# Side-chain replacements in an antibody Fv designed against NblA

The target was the phycobilisome degradation protein NblA from Cyanophyceae.

Target sequence: MMTPQVSAPQLSIEQIVLEIFSTRRITRTDRRRLMSMLLAKDFLSSEEQNSINRMFESLRQGAIRVVD

Starting antibody Fv: VH: EVQLQQSGPELVKPGASVKISCKASGYRSKRFSSHWVKQSHGKSLEWVGYTSPSDGKTGYNQKFKSKATLTLDNSSRTAYMELRSLTSEDSAVYYCVRLFFIRGLIAVFYWGQGTTLTVSS VL: DIKMTQSPSSMYASLGERVTITCKASQGIDMFLSWFQQKPGKSPKTLIYRTLFSMDGVPSRFSGSGSGQDYSLTISSLEYEDMGIYYCLQDHNSVLTFGAGTKLELK

Here is the predicted structure of the unmutated complex.
């Protein structure tokens, strides 16, 4: 019996933000991925908006470092 | 990649009108508002106004309210600025700008190549 | 309207030097500030948005900082290609306003 070959390589906005909080760093790649995903969307869910808002607040407070 | 292509340079006489276009490509989001900016030689940039993609509403800098008319054709992703009753003071480079925004969170500005307007007296 | 006071208006700097350009807003703008570069005869290019974030393709030597009314753009080590005019732009309210620009020239 053949196993299905399914690949879903794209992370969600929430997963990217969660990873950023886990490492306390936002890389150039993270920023590029987030912007690419945001440009593709017509709207953001409440969960997506909250995640991005928490990220910006943490950046403003210095809890997450910008890394290139 | 977001790309903005403006119509070519214009040489016009005082009292005439001109309509400048700006076609956008490389994005799919309705979160792009269309803005116009005037840059006079040797002077700072001035915001002319905007057109909202969702409802077509416009807002103007009061300085330009009697000078400019902004419109947007959503189907072609083309913004227009008409400038009327031209004088030598209207001679400038005019930029179209697409503003990607999430209200209360981010705003990102993408610039067109500019359109030079020369009003000869 | 929110007035943006940018300084200096012009400066000379050497290759490898650390360069800082500032903008002060007439009121708090909650980090809704962008920086862009304009090279002679070219259209503006956005470098930094929301005070802290680089556009894709912008070299890591460019960084932004600030909050409230006071904002800075820093070039950690000046390179030849960095010559041009730098502007700040705020979008905290529905009316966009710009700094007067900083012309950056090599010594």
């Amino acid at each position: 019996m053949m196993t299905p070959q399914v690949s879903a390589p794209q992370l969600s906005i929430e997963q990217i933000v969660l990873e950023i909080f886990s490492t306390r760093r936002i890389t150039r790649t993270d920023r590029r991925r987030l912007m690419s995903m945001l440009l593709a969307k017509d709207f953001l869910s409440s969960e997506e908006q909250n995640s991005i808002n928490r990220m910006f607040e943490s950046l403003r407070q210095g809890a997450i470092r910008v890394v290139d | 990649e977001v790309q903005l292509q403006q119509s070519g340079p214009e040489l016009v006489k005082p009292g005439a009108s001109v309509k400048i276009s700006c076609k956008a490509s490389g994005y799919r989001s309705k979160r792009f508002s269309s803005h116009w900016v005037k840059q006079s030689h040797g002077k700072s940039l001035e915001w002319v106004g905007y057109t909202s993609p969702s409802d077509g509403k416009t807002g103007y800098n009061q300085k330009f309210k009697s000078k400019a008319t902004l419109t947007l054709d959503n189907s072609s992703r083309t913004a227009y600025m008409e400038l009327r009753s031209l004088t030598s003071e209207d001679s400038a480079v005019y930029y179209c700008v697409r503003l990607f925004f999430i209200r209360g969170l981010i705003a990102v500005f993408y610039w067109g190549q500019g359109t030079t307007l020369t009003v000869s007296s | 309207d929110i007035k943006m006071t940018q300084s200096p208006s012009s400066m000379y700097a050497s290759l490898g030097e650390r360069v800082t350009i500032t903008c002060k807003a007439s009121q708090g703008i909650d980090m809704f500030l962008s920086w862009f570069q304009q090279k002679p005869g070219k259209s503006p290019k956005t470098l930094i948005y929301r005070t802290l974030f680089s556009m894709d393709g912008v070299p890591s030597r460019f960084s932004g900082s600030g909050s409230g009314q006071d904002y800075s753009l820093t070039i950690s080590s000046l390179e030849y290609e960095d010559m041009g005019i730098y502007y700040c732009l705020q979008d905290h309210n529905s009316v966009l306003t710009f700094g007067a620009g900083t012309k950056l020239e090599l010594k």

All structures and binding effects described here were predicted by computation, and none was measured.

## Design 1: L:F53E

The binder bearing L:F53E was predicted to underperform its parent, the starting Fv. (H: and L: mark the binder's heavy and light chains, target residues have no prefix, and each chain is numbered sequentially.)

In the parent, the ring of L:F53 in CDR-L2 rested against R31, F56 and L59. With glutamate in its place, the binder could not be positioned reliably on the target, so its contacts were unknown. An acid might seem a natural partner for R31, but F56 and L59 made the site largely nonpolar, and burying a charge there was probably costly. Phenylalanine was retained.

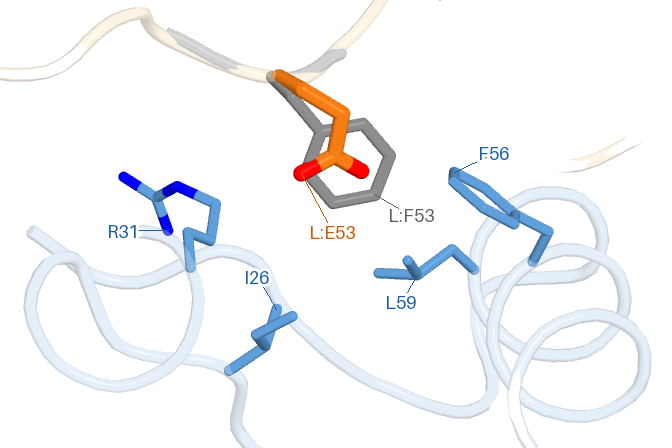
L:F53E, with the variant laid onto the parent's pose, showing the old side chain in gray, the new one in orange, and target residues I26, R31, F56 and L59 in blue. In every panel, a dashed line is a polar contact in that particular model; only those that persist from model to model count as bonds in the text.

## Design 2: L:S54L and L:N93G

The variant with L:S54L and L:N93G was expected to bind about as strongly as the parent. In CDR-L2, L:S54 had only grazed R28 and R31, and leucine merely brushed R28. Position L:93 in CDR-L3 made no lasting contact as either asparagine or glycine.

Elsewhere, H:R31 gained contact with D42 and H:L105 with Q49, while H:F32 parted from L39, L:F53 from L59, and L:D56 from R32. The leucine apparently found little surface to bury, and the other shifts may have offset one another. Neither replacement was kept.

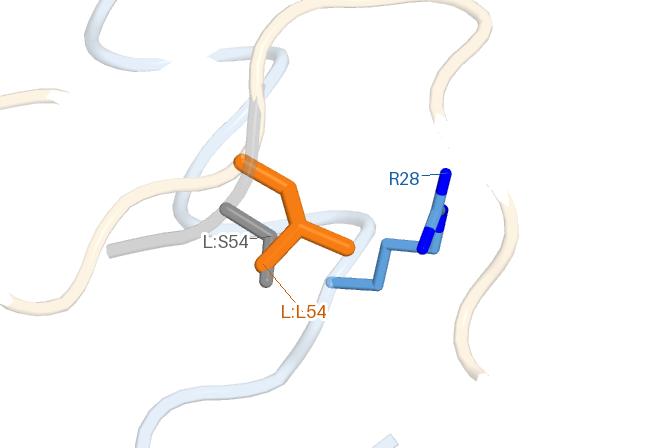
L:S54L shown with target residue R28.

## Design 3: H:L105A and H:I106T

Our model estimated that H:L105A and H:I106T together left binding essentially unchanged. In CDR-H3, H:L105 had lain against I52 and N53 on a target helix, whereas the smaller alanine met I52 and F56. Threonine at H:106, branched like the isoleucine it replaced, preserved the contact with F56.

Trimming well-buried hydrophobic side chains usually carries a penalty. Here the loop still reached the same helix, which may explain its tolerance. The parent was retained.

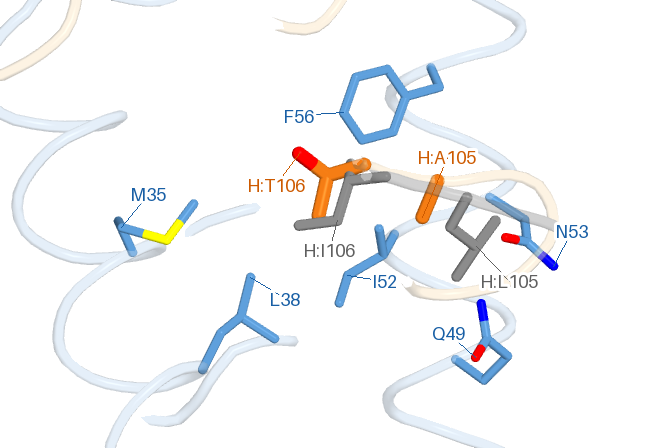
H:L105A and H:I106T shown with target residues M35, L38, Q49, I52, N53 and F56.

## Design 4: L:F53W

The binder bearing L:F53W was predicted to perform like the parent. Tryptophan maintained the contacts with R31, F56 and L59, and its larger ring system also reached I26 and M55.

Unlike glutamate, it suited the nonpolar character of this patch. Touching more residues brought no computed advantage, however, perhaps because the cost of accommodating a bulky, rigid ring cancelled the benefit. The replacement was not adopted.

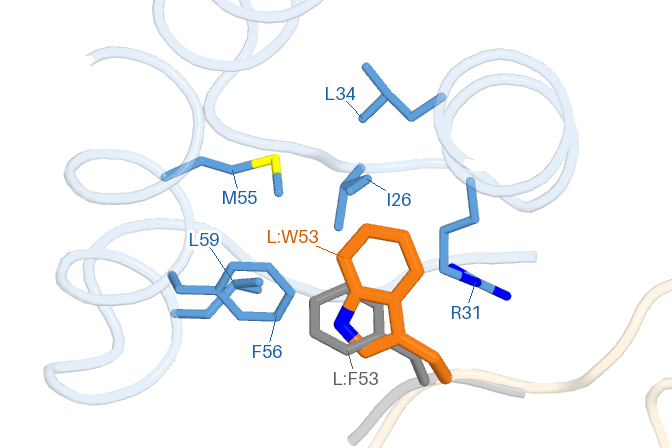
L:F53W shown with target residues I26, R31, L34, M55, F56 and L59.

## Design 5: L:R50G

The L:R50G variant was expected to bind far less strongly than the parent. L:R50, at the start of CDR-L2, had leaned on F56, and the glycine variant yielded no dependable model of the complex.

Arginine can cover an aromatic ring with its long aliphatic stem and flat guanidinium group. Glycine offers no such surface and also makes the backbone more flexible. Either effect could have contributed to the large decline, and this design could not distinguish them. Arginine stayed.

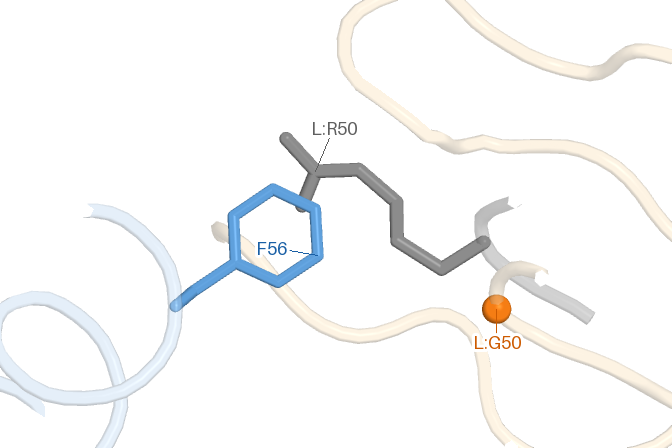
L:R50G shown with target residue F56.

## Design 6: H:I106N

Our model estimated that H:I106N made no appreciable difference to binding. Isoleucine had touched F56, but the polar asparagine found no consistent partner on the target. H:L105 also lost contact with N53, and L:R50 came close to the similarly charged R60.

These changes all looked unfavorable, so the contacts did not explain the result. Together with Design 3, it suggested that a large hydrophobic residue at H:106 was dispensable. The parent was unchanged.

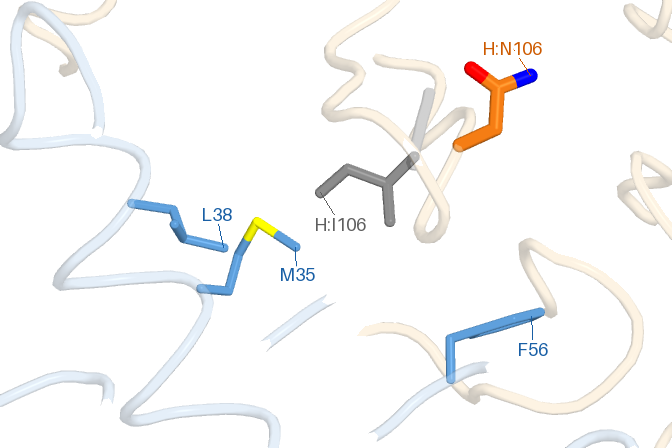
H:I106N shown with target residues M35, L38 and F56.

## Design 7: H:R28I and H:S29W

The binder bearing H:R28I and H:S29W, both in CDR-H1, roughly matched the parent in predicted binding. H:R28 had made glancing contact with L39 and D42, and isoleucine only skimmed D42. H:S29 had formed a main-chain hydrogen bond with L39 and had also bonded to the backbone of K41, whereas tryptophan held no stable contact.

Meanwhile, H:R31 gained contact with D42 and H:L105 with Q49. This may have compensated for the lost hydrogen bonds, whose net value can be small at an exposed site where water competes for them. Both replacements were set aside.

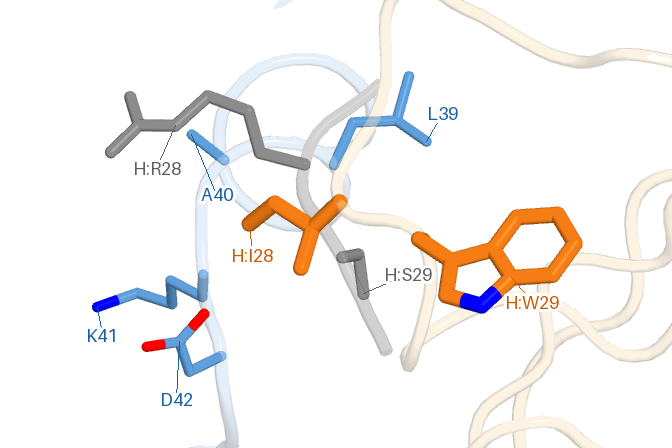
H:R28I and H:S29W, with the parent laid onto the new pose, shown with target residues L39, A40, K41 and D42.

## Design 8: H:Y110F

The H:Y110F variant was expected to bind about as well as the parent. This CDR-H3 tyrosine had lightly touched M35 and L39, and phenylalanine settled more fully against L39. Removing the hydroxyl group left a ring well suited to a leucine neighbor, but the closer fit evidently added little. Tyrosine was retained.

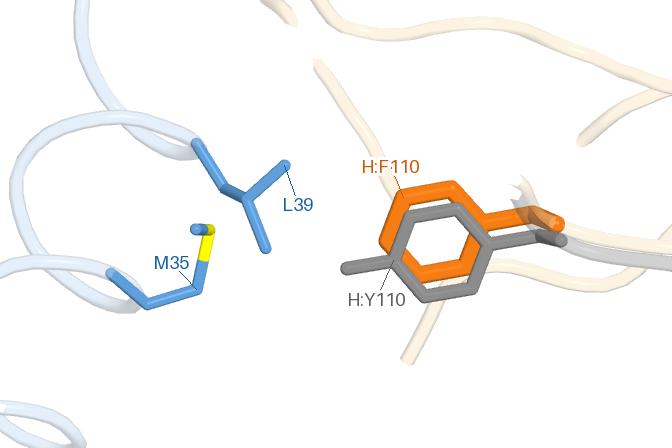
H:Y110F shown with target residues M35 and L39.

## Design 9: H:V108L

Our model estimated that H:V108L left binding much as it was. Valine at this CDR-H3 position had scarcely reached M35. Leucine, longer by one carbon, made firmer contact, and H:I106 also came to rest on M35. As in Design 8, extra nonpolar contact along this target helix was tolerated without being rewarded. The replacement was not carried forward.

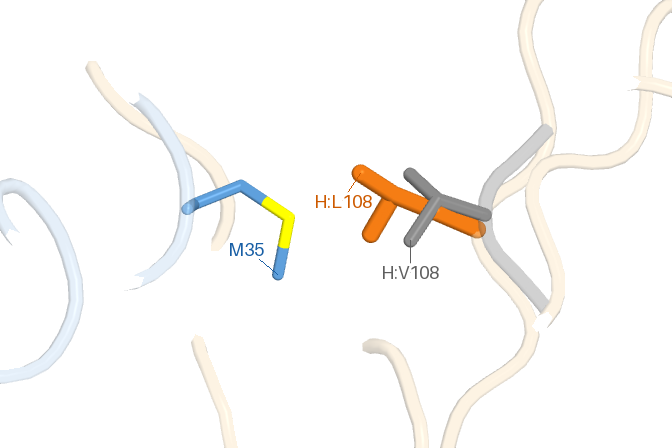
H:V108L shown with target residue M35.

## Design 10: L:F53L

The binder bearing L:F53L was predicted to outperform the parent. Where phenylalanine had contacted R31, F56 and L59, leucine lay against R31 and F56 in this comparison, and the neighboring L:S54 gained a hydrogen bond to R31.

Glutamate had fared worse here, and tryptophan had made no difference. One reading of the series was that the site needed a nonpolar side chain but gained nothing from aromatic bulk. Leucine may have supplied enough hydrophobic surface while letting L:S54 approach its partner. This design became the parent.

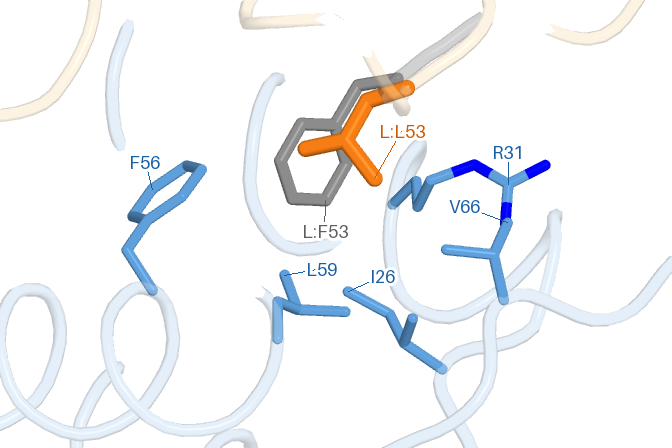
L:F53L shown with target residues I26, R31, F56, L59 and V66.

## Design 11: L:S94N

The L:S94N variant was expected to bind about as strongly as the new parent. Neither serine nor asparagine at this CDR-L3 position engaged the target consistently. Exchanging one small polar residue for another outside the interface presumably disturbed little, and serine was kept.

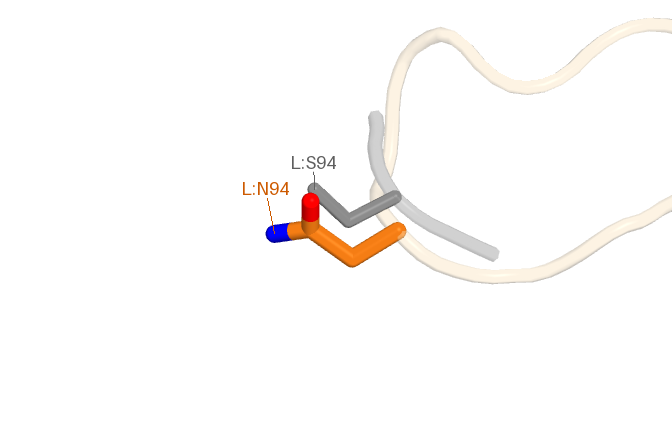
L:S94N, with no target residue near enough to be drawn.

## Design 12: H:R31M and H:I106L

Our model estimated that H:R31M and H:I106L together boosted binding. In the parent, H:R31 of CDR-H1 had touched L44, while methionine covered both F43 and L44 in the same target loop. Leucine at H:106 contacted F56 as isoleucine had. H:K30 also gained a main-chain hydrogen bond with D42, and H:I102 lost contact with L38.

Methionine is long and flexible like arginine but uncharged, which plausibly suited these hydrophobic loop residues. Although the visible gains lay in CDR-H1, neither replacement was tested alone, so the credit belonged to the pair. Both were carried into the parent.

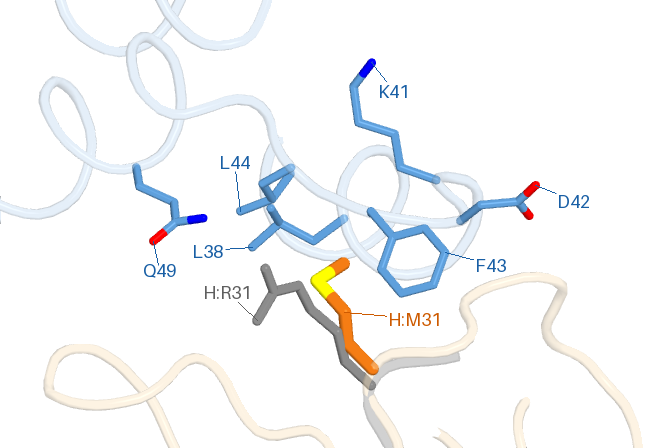
H:R31M shown with target residues L38, K41, D42, F43, L44 and Q49.

## Design 13: H:M31L

The binder bearing H:M31L was predicted to fall short of the parent. Methionine had nestled against F43 and L44, but leucine only grazed D42 and L44, and H:K30 no longer rested on D42.

Both side chains are nonpolar and similar in size, so shape was the likelier cause. The unbranched methionine could probably extend along the target loop in a way that the shorter, forked leucine could not. Methionine was retained.

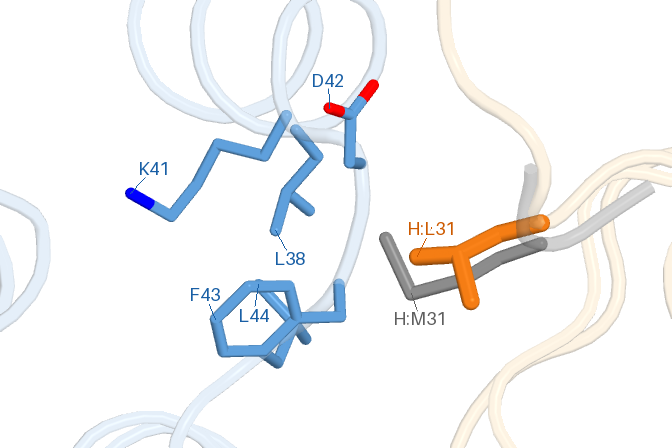
H:M31L shown with target residues L38, K41, D42, F43 and L44.

## Design 14: H:F100I

The H:F100I variant was expected to bind more strongly than the parent. In CDR-H3, phenylalanine had spanned M35, L38 and L39, whereas isoleucine touched only L38. Nearby, H:S29 gained a hydrogen bond to the backbone of L38, and H:M31 gained contact with the same residue. Packing was lost between H:R28 and A40, H:K30 and D42, and L:Y49 and M35.

The smaller side chain may have let CDR-H1 settle around L38 near the end of its helix, although such mixed changes explained the gain only in part. This design became the parent.

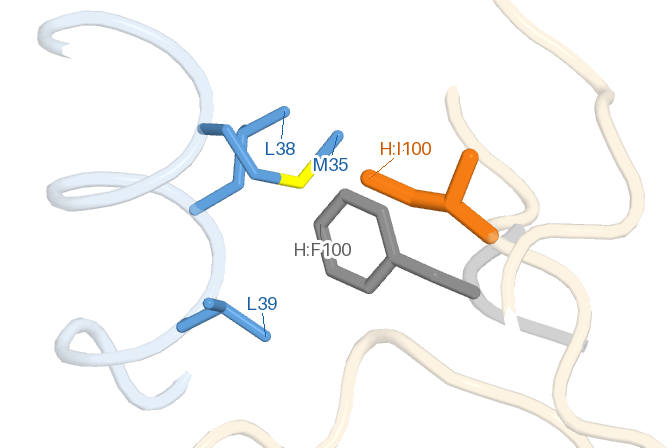
H:F100I shown with target residues M35, L38 and L39.

## Design 15: L:S54H

Our model estimated that L:S54H diminished binding. Serine had hydrogen-bonded to R31, but histidine only brushed R31 and V66. Renewed packing of H:R28 against A40 and H:K30 against D42 did not make up the difference.

The bulkier ring probably could not reproduce serine's hydrogen-bond geometry. Leucine had been tolerated here in Design 2, but that parent had no such bond to lose, which suggested that the value of L:S54 depended on its neighbor at L:53. Serine was retained.

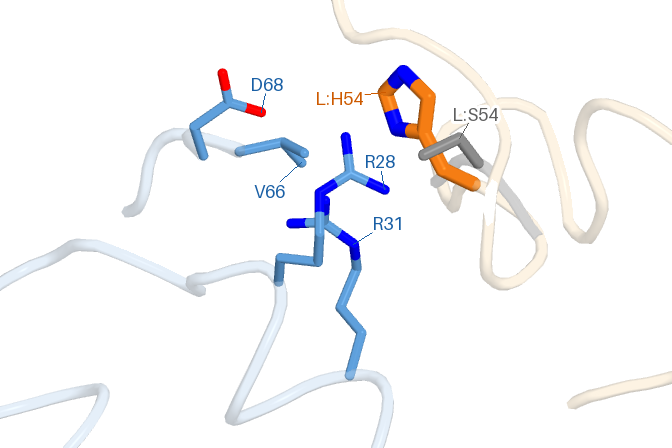
L:S54H shown with target residues R28, R31, V66 and D68.

## The resulting Fv and the target's preferences

Design 14 was the best overall. It carried L:F53L, H:R31M, H:I106L and H:F100I and was predicted to bind far better than the starting Fv, with an interface modelled at moderate confidence.

Final sequence: VH: EVQLQQSGPELVKPGASVKISCKASGYRSKMFSSHWVKQSHGKSLEWVGYTSPSDGKTGYNQKFKSKATLTLDNSSRTAYMELRSLTSEDSAVYYCVRLIFIRGLLAVFYWGQGTTLTVSS VL: DIKMTQSPSSMYASLGERVTITCKASQGIDMFLSWFQQKPGKSPKTLIYRTLLSMDGVPSRFSGSGSGQDYSLTISSLEYEDMGIYYCLQDHNSVLTFGAGTKLELK

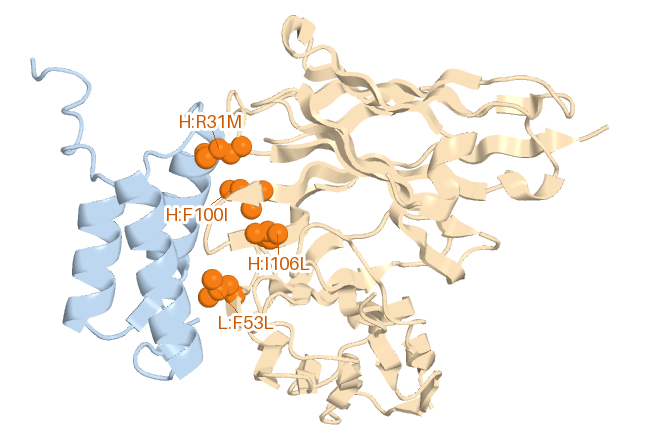
The whole final complex, with the target in pale blue, the binder in pale orange, and side chains that differ from the start as orange spheres.

The predictions favored a binder whose CDR-L2 covered the helical surface around R31, F56 and L59. This called for the long side chain of L:R50 against F56, a moderately sized nonpolar residue at L:53, and a small hydrogen-bonding serine at L:54. In the final model, L:L53 touched L59 and V66 as well as R31 and F56. Salt bridges from L:D30 to R60 and from L:D56 to R32 flanked the patch, although neither was tested by replacement.

Along the target segment from L38 to L44, the predictions favored isoleucine over phenylalanine at H:100 and a flexible methionine at H:31, introduced together with leucine at H:106. CDR-H1 also formed hydrogen bonds with the target backbone there.

The replacements to avoid, on these predictions, were an acid at L:53, glycine at L:50, leucine in place of methionine at H:31, and histidine at L:54 once serine had reached R31. Added bulk at L:53 or H:108 brought no computed benefit, suggesting that this target rewarded the fit of a nonpolar side chain more than its size.